The target was a DUF2283 domain-containing protein from a Dehalococcoidia bacterium.

Target sequence: MKLEYDRKADAIYIYLSDAPYSYGRDLDKERRIDYAEDDTPIGVELLCVSEGLITDGLPNRAEIEQALSDRGIKIFA

Starting antibody Fv, numbered sequentially along each chain: VH: EVQLVESGGGLVQPGGSLRLSCAASGFTISTNEMHWVRQAPGKGLEWVAYIYARVSYTSYADSVKGRFTISADTSKNTAYLQMNSLRAEDTAVYYCARQRLSELSPGGDPITTGMDYWGQGTLVTVSS VL: DIQMTQSPSSLSASVGDRVTITCRASQSISNALAWYQQKPGKAPKLLIYSASSLQSGVPSRFSGSRSGTDFTLTISSLQPEDFATYYCQQDYSETDTFGQGTKVEIK

Modelled complex:
Amino acid sequence: MKLEYDRKADAIYIYLSDAPYSYGRDLDKERRIDYAEDDTPIGVELLCVSEGLITDGLPNRAEIEQALSDRGIKIFA
Amino acid sequence: EVQLVESGGGLVQPGGSLRLSCAASGFTISTNEMHWVRQAPGKGLEWVAYIYARVSYTSYADSVKGRFTISADTSKNTAYLQMNSLRAEDTAVYYCARQRLSELSPGGDPITTGMDYWGQGTLVTVSS
Amino acid sequence: DIQMTQSPSSLSASVGDRVTITCRASQSISNALAWYQQKPGKAPKLLIYSASSLQSGVPSRFSGSRSGTDFTLTISSLQPEDFATYYCQQDYSETDTFGQGTKVEIK
Repeated sequence: MKLEYDRKADAIYIYLSDAPYSYGRDLDKERRIDYAEDDTPIGVELLCVSEGLITDGLPNRAEIEQALSDRGIKIFA
Repeated sequence: EVQLVESGGGLVQPGGSLRLSCAASGFTISTNEMHWVRQAPGKGLEWVAYIYARVSYTSYADSVKGRFTISADTSKNTAYLQMNSLRAEDTAVYYCARQRLSELSPGGDPITTGMDYWGQGTLVTVSS
Repeated sequence: DIQMTQSPSSLSASVGDRVTITCRASQSISNALAWYQQKPGKAPKLLIYSASSLQSGVPSRFSGSRSGTDFTLTISSLQPEDFATYYCQQDYSETDTFGQGTKVEIK
């Protein structure tokens, strides 16, 4: 699972699929899910990373939490 | 093939305004950092600003804050630098440059990147 | 602001010489340092990123290293095409900073 990080923007992007981008949907101000045309989740954008991340409602939540944990990124329960 | 082409430079009076464009091809600007870097005649490189358009993040050098605005039009794959209240010390060749996002690896430090592609530069001269 | 102090300001060397250029950061920047080469009238070219990683297409005679806040660019055997000005650049803070440059001339 590929994660991109901009330390200055305090933002992570998580890649879930190589399918082309079609649309995105905000879960809240800090969390967005990007989708392909067939509604497959293709990526997740997470902001305010240094304050700790909330994973509730994310697709592939268990995989995402493992990938974040493997990289030492704080997650709130 | 990645290419960056700057345009919009020219001669302008102090206090004037100018808008620079950076047309990108071969990659998507919104998923990269886009930078402006300037070089006054006979001088070194000076970083000016960058934009990470995916998250609407911008940052500016202190020397240009409040006078310059970086922006992106993702439908045209083009970054811009709006320069207002120009001063003689803003005279320089202005380059745009691309920087890829850092990748995070398990158990490792973040891999930082550099500005791997640059345009040819556009000259801005601020003179009475 | 993080200041990058580059030394020397200029140097003269012969083809085949080992050339070393240093940058010192005014505070810790981790490995967030890049090296660039610039020839007259041209845009800069990325040589090294993340302190020591060689950019694709750059000759292996170029290398970078870090010791604390001191960073070094080494050209193991100077070639005629290595005449240029070299810059370091940090991207650790919100504002990037370049060193003042090192001009490399042939003796």

Every structure and outcome described here was computationally predicted, and none was measured in an experiment.

The first design changed heavy-chain glutamate 33 to methionine. The glutamate, in CDR-H1, lay close to another negative charge, the target's Asp6. Computed binding went down, and the starting antibody remained the incumbent. Methionine only grazed Asp6, while heavy-chain Pro106 gained contact with the target's Asp70. These contacts did not explain why removing an apparent repulsion was costly.

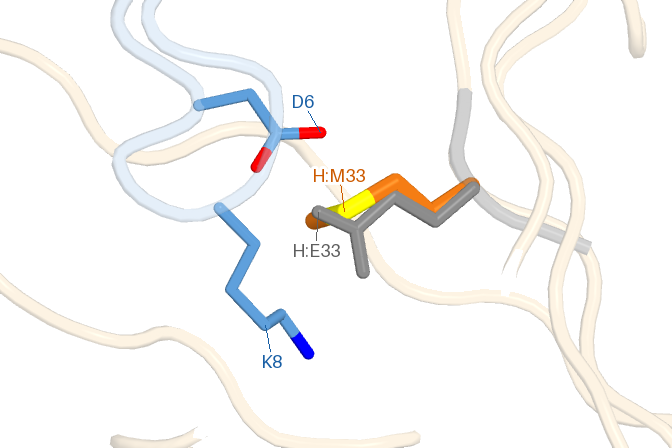
Heavy-chain glutamate 33 to methionine, with the old side chain in gray, the new one in orange and the target's Asp6 and Lys8 in blue. Throughout, dashed lines are the polar contacts of just the one model drawn; only those that persist from model to model count as bonds in the text.

The next design combined two heavy-chain substitutions, valine 55 to arginine in CDR-H2 and leucine 101 to alanine in CDR-H3. The valine had rested against the target's Glu45 and Leu47, and the leucine against its Glu4 and Asp6. The modelled interface deteriorated, so neither was kept. Arginine formed salt bridges with the target's Asp26 and Glu45, but alanine scarcely reached its neighbours, and heavy-chain Arg54 no longer lay against the target's Tyr13. Lost packing may have outweighed the new charge pairs, although neither substitution could be blamed alone.

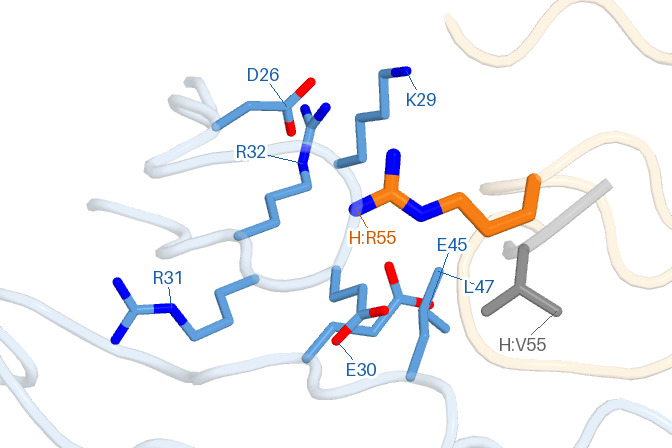
Heavy-chain valine 55 to arginine, among target residues including Asp26, Glu45 and Leu47.

Heavy-chain leucine 104 to valine followed. This CDR-H3 leucine lay against the target's Tyr5 and Arg71, and its backbone hydrogen-bonded to Leu3 and Arg71. The design was predicted to bind worse and was discarded. Valine preserved all those contacts, so its shorter side chain may simply have filled the space between strand and helix less well.

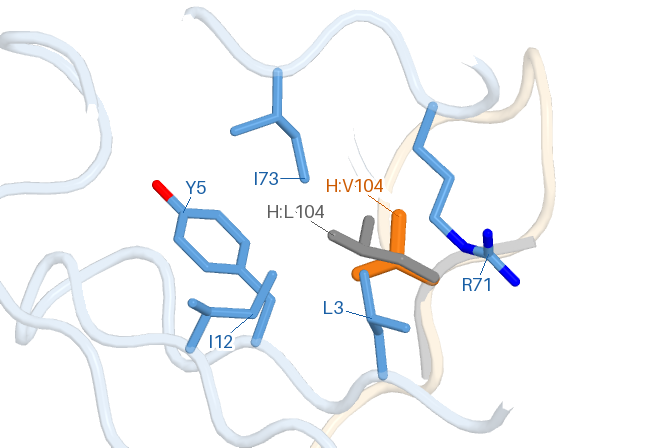
Heavy-chain leucine 104 to valine, with the target's Leu3, Tyr5, Ile12, Arg71 and Ile73.

Changing heavy-chain leucine 104 to glutamate put a charge in place of the same hydrophobic contact with Tyr5 and Arg71. Computed binding stayed about level, and the incumbent stood. In an altered pose, glutamate touched the target's Tyr5 and formed a salt bridge with its Arg7, while the loop lost its backbone hydrogen bonds to Leu3, Tyr5 and Arg71. New contacts, including a hydrogen bond from heavy-chain Tyr52 to the target's Glu4, apparently offset those losses.

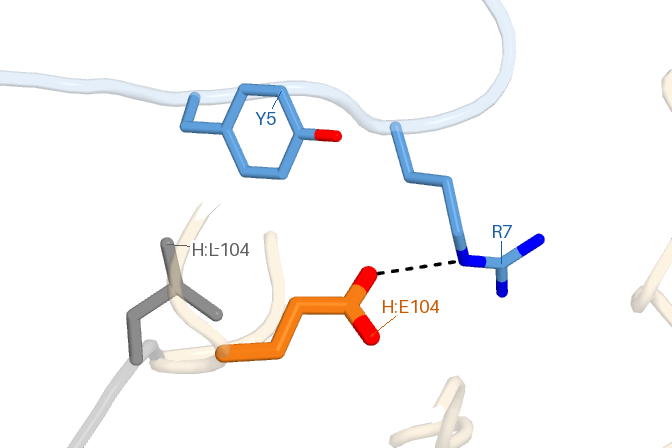
Heavy-chain leucine 104 to glutamate near the target's Tyr5 and Arg7, with the old binder superimposed on the new pose.

Another design changed heavy-chain leucine 101 to valine, at the contact with the target's Glu4 and Asp6. The modelled interface improved, and this design became the incumbent. Valine touched the same residues. A compact, beta-branched side chain favors an extended backbone, and it may have suited the target's strand while retaining packing that alanine had lacked.

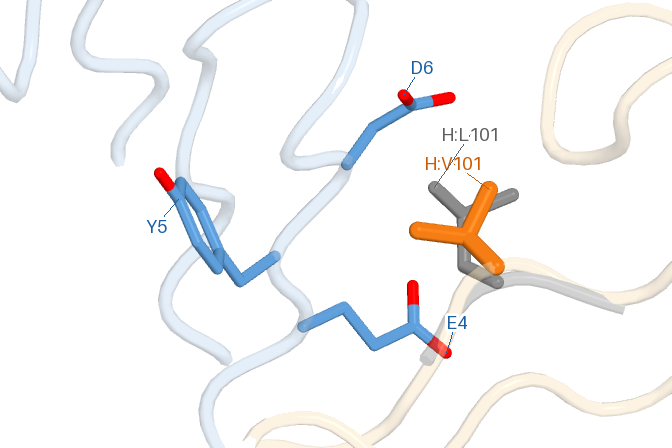
Heavy-chain leucine 101 to valine, alongside the target's Glu4, Tyr5 and Asp6.

On that background came heavy-chain serine 102 to glycine. The serine had shared a backbone hydrogen bond with the target's Tyr5. Computed binding went up, and glycine was carried forward with Val101. The bond, which required no side chain, persisted. Glycine's conformational freedom possibly let the loop meet the strand with less strain.

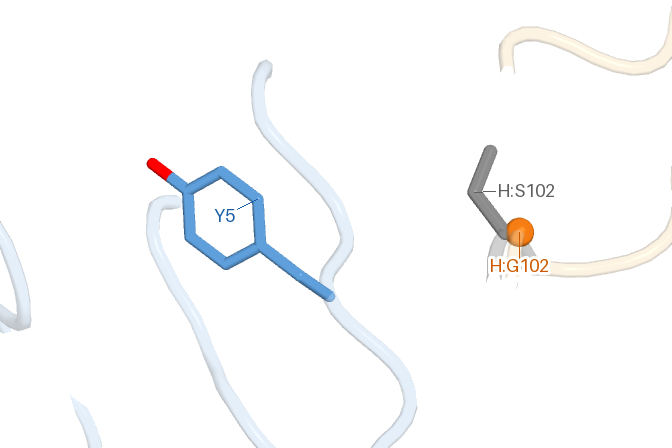
Heavy-chain serine 102 to glycine, beside the target's Tyr5.

Heavy-chain valine 55 to isoleucine enlarged a residue that, in the incumbent, touched the target's Ala11, Glu45 and Leu47. The prediction was for worse binding, so valine stayed. Isoleucine still met Glu45 and Leu47 but lost Ala11, suggesting that the larger side chain sat less snugly on this patch.

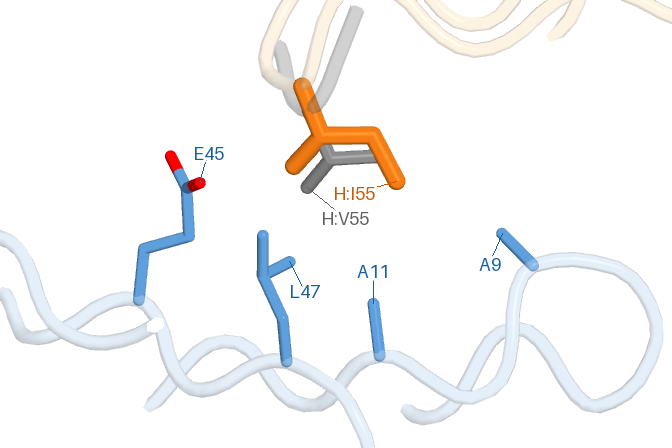
Heavy-chain valine 55 to isoleucine, with the target's Ala9, Ala11, Glu45 and Leu47.

The following design changed heavy-chain leucine 104 to tyrosine. By then the leucine contacted the target's Ile73 as well as Tyr5 and Arg71. The modelled interface deteriorated, and leucine was retained. Tyrosine kept these contacts and added a hydrogen bond to the backbone of Arg71. Together with the valine result, this suggested that, in this pose, side-chain shape mattered more than an extra polar bond.

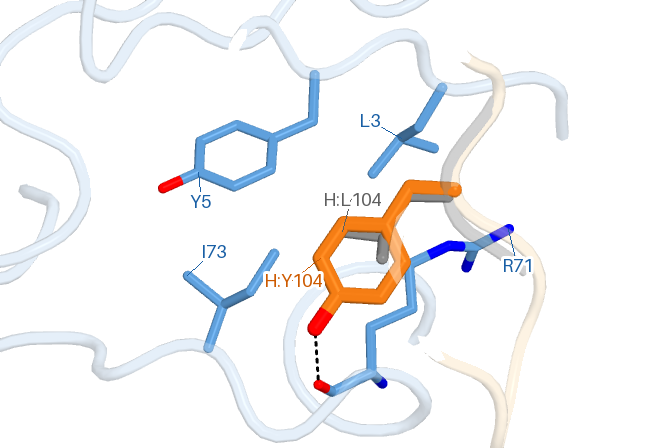
Heavy-chain leucine 104 to tyrosine, amid the target's Leu3, Tyr5, Arg71 and Ile73.

In CDR-H2, heavy-chain arginine 54 to tyrosine replaced a residue that formed a salt bridge with the target's Glu4, lay against Tyr13 and hydrogen-bonded to Tyr15. Computed binding fell sharply, and the substitution was dropped. Tyrosine instead hydrogen-bonded to the target's Arg32 and Asp34 and touched Glu45. Elsewhere, heavy-chain Arg100 paired with Glu4, while heavy-chain Glu33 lost a salt bridge to the target's Lys8. A rigid, neutral ring probably could not replace arginine's combination of reach and charge.

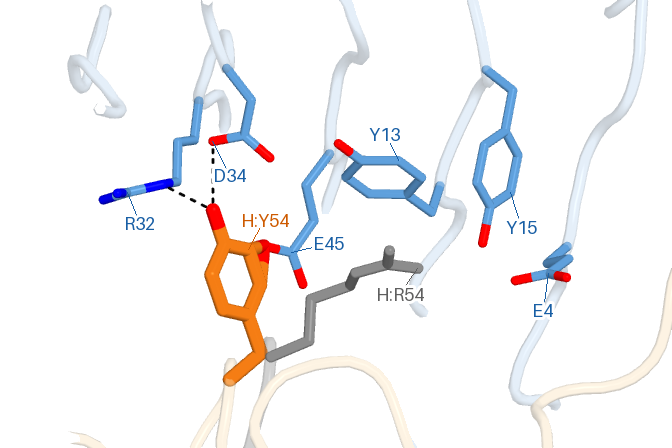
Heavy-chain arginine 54 to tyrosine, with the target's Glu4, Tyr13, Tyr15, Arg32, Asp34 and Glu45.

Light-chain glutamate 94 to aspartate shortened a CDR-L3 residue that only brushed the target's Lys8. Predicted binding was essentially unchanged, leaving the incumbent in place. Aspartate made fuller contact with Lys8, but exchanging one acid for another here seemed to matter little.

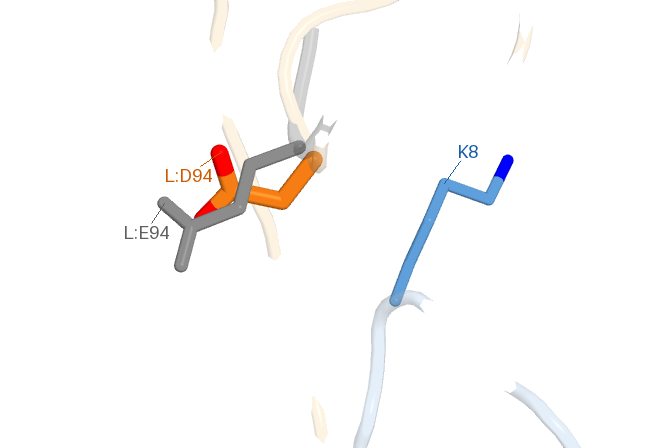
Light-chain glutamate 94 to aspartate, next to the target's Lys8.

Heavy-chain arginine 54 to methionine again altered the partner of the target's Glu4, Tyr13 and Tyr15. This design was predicted to bind worse and was set aside. Methionine lay against Tyr13 and Glu45 but made neither the salt bridge nor the hydrogen bond. Both replacements thus pointed to the value of arginine's polar tip, and keeping the Tyr13 contact may have made this loss the smaller one.

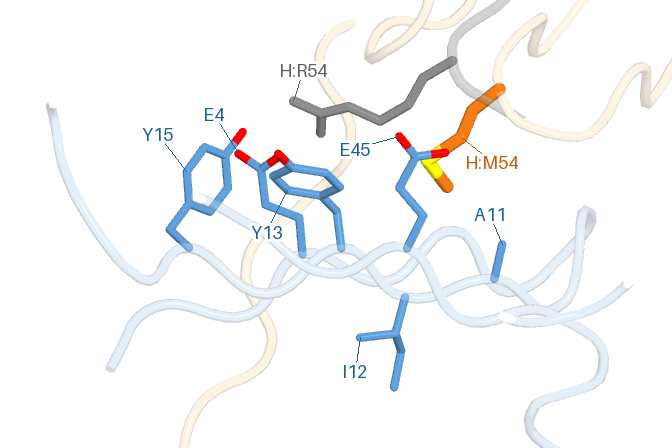
Heavy-chain arginine 54 to methionine, among target residues including Glu4, Tyr13, Tyr15 and Glu45.

Next came light-chain tyrosine 92 to phenylalanine, in CDR-L3. The tyrosine rested on the target's Arg7 and hydrogen-bonded to it through its own backbone. The modelled interface held about steady, and the substitution was not adopted. Phenylalanine kept the packing without the hydrogen bond, so an aromatic ring appeared sufficient.

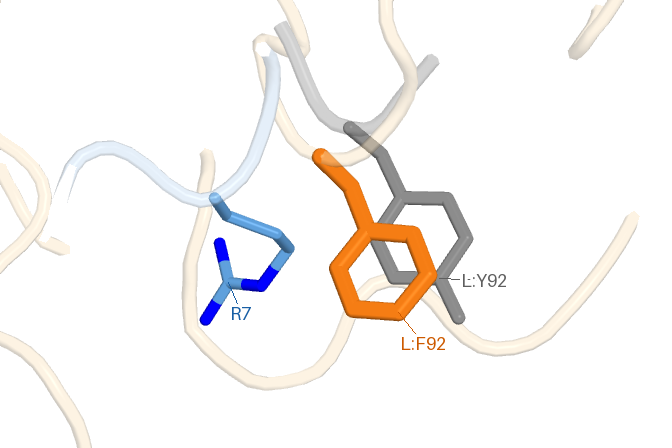
Light-chain tyrosine 92 to phenylalanine, beside the target's Arg7.

Two heavy-chain substitutions in CDR-H3 were then made together, serine 105 to leucine and proline 110 to valine. The serine had marginal contact with the target's Arg71, and the proline lay against its Tyr5. Computed binding rose, and both entered the incumbent. Each new residue made much the same contact as its predecessor, but heavy-chain Leu104 gained packing against the target's Leu3 and Ile12. Meanwhile, heavy-chain Glu33 lost its salt bridge to Lys8, and heavy-chain Val101 its contact with Tyr5. The pair may have acted indirectly by seating Leu104 more deeply, though their contributions could not be separated.

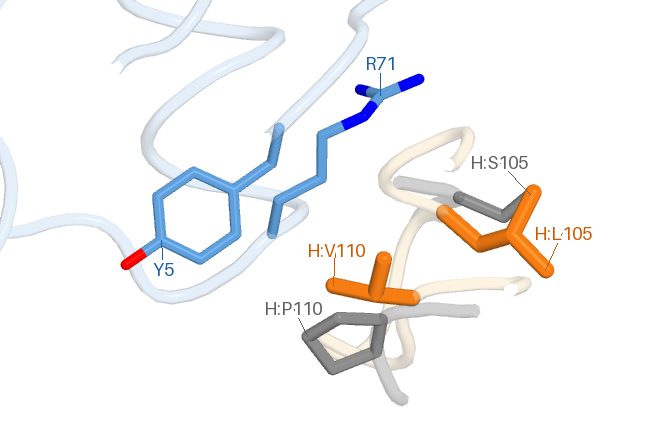
Heavy-chain serine 105 to leucine and proline 110 to valine, with the target's Tyr5 and Arg71.

In the same loop, heavy-chain proline 106 to asparagine was paired with glycine 107 to arginine. Both positions faced a target helix, where the proline leaned on Arg71 and the glycine shared a backbone hydrogen bond with Asp70. The modelled interface deteriorated greatly, and the pair was rejected. Arginine kept that bond and heavy-chain Gly108 gained one to Arg71, but asparagine hardly touched the helix. Losing proline's packing, or a turn favored by proline and glycine, was a plausible cause.

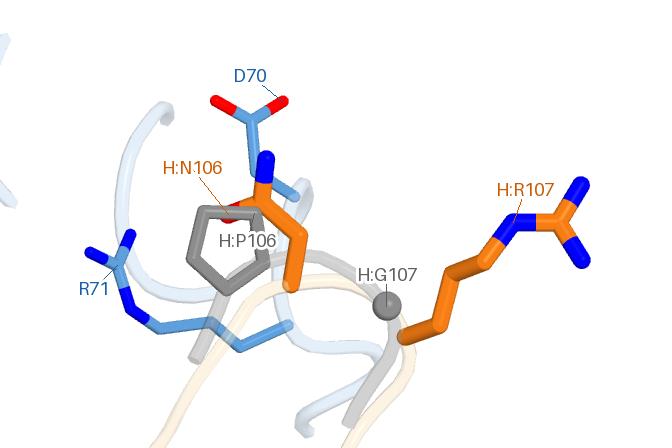
Heavy-chain proline 106 to asparagine and glycine 107 to arginine, near the target's Asp70 and Arg71.

Heavy-chain glycine 108 to aspartate added a side chain where the loop only skimmed the target's Arg71. Computed binding went down, so glycine remained. Aspartate made only glancing contact with Arg71 and Gly72. Although some contacts appeared elsewhere, heavy-chain Leu104 lost touch with the target's Ile12, hinting that the loop had shifted unfavorably.

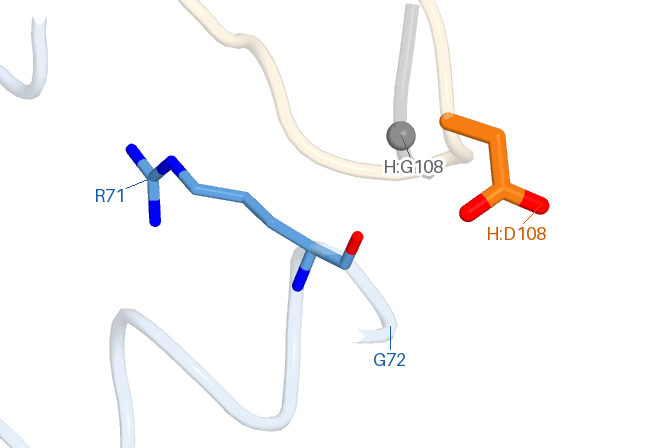
Heavy-chain glycine 108 to aspartate, beside the target's Arg71 and Gly72.

The best design overall carried four heavy-chain substitutions, all in CDR-H3: leucine 101 to valine, serine 102 to glycine, serine 105 to leucine and proline 110 to valine. It was predicted to bind far better than the starting antibody, and its interface was modelled with confidence.

Final sequence: VH: EVQLVESGGGLVQPGGSLRLSCAASGFTISTNEMHWVRQAPGKGLEWVAYIYARVSYTSYADSVKGRFTISADTSKNTAYLQMNSLRAEDTAVYYCARQRVGELLPGGDVITTGMDYWGQGTLVTVSS VL: DIQMTQSPSSLSASVGDRVTITCRASQSISNALAWYQQKPGKAPKLLIYSASSLQSGVPSRFSGSRSGTDFTLTISSLQPEDFATYYCQQDYSETDTFGQGTKVEIK

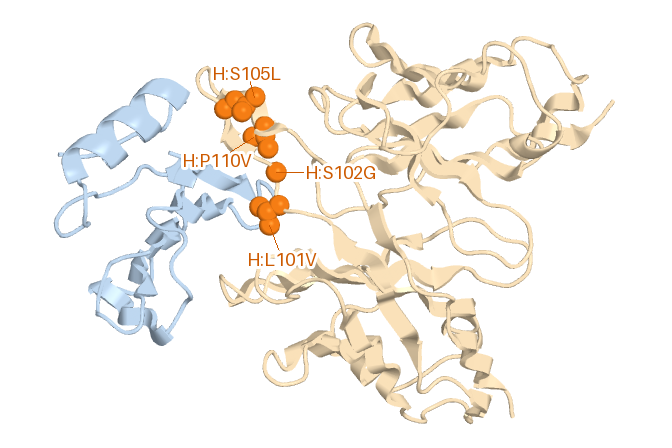
The final complex, with the target in pale blue, the binder in pale orange and the side chains that differ from the start as orange spheres.

Against this target, the predictions favored a CDR-H3 whose backbone bonded to the strand at Leu3 and Tyr5 and to the helix at Asp70 and Arg71. In the heavy chain, they preferred compact valine at 101, glycine at 102 and leucine at 104, supported by Leu105 and Val110 as a pair, with Pro106, Gly107 and Gly108 left intact. CDR-H2 did best with arginine at 54, reaching the target's Glu4, Tyr13 and Tyr15, and a small hydrophobic valine at 55. Heavy-chain Tyr50, Tyr52 and Tyr57 covered the target's Asp6, Lys8 and Ala9 but were never varied. The light chain tolerated tyrosine or phenylalanine at 92 and either acid at 94.

The heavy-chain changes that the predictions disfavored were neutral replacements at 54, extra bulk at 55, valine or tyrosine at 104, methionine at 33 and disruption of the proline and glycines at 106 to 108. Added salt bridges and hydrogen bonds did not reliably raise computed binding, which appeared to gain more from a closer fit of the existing loop.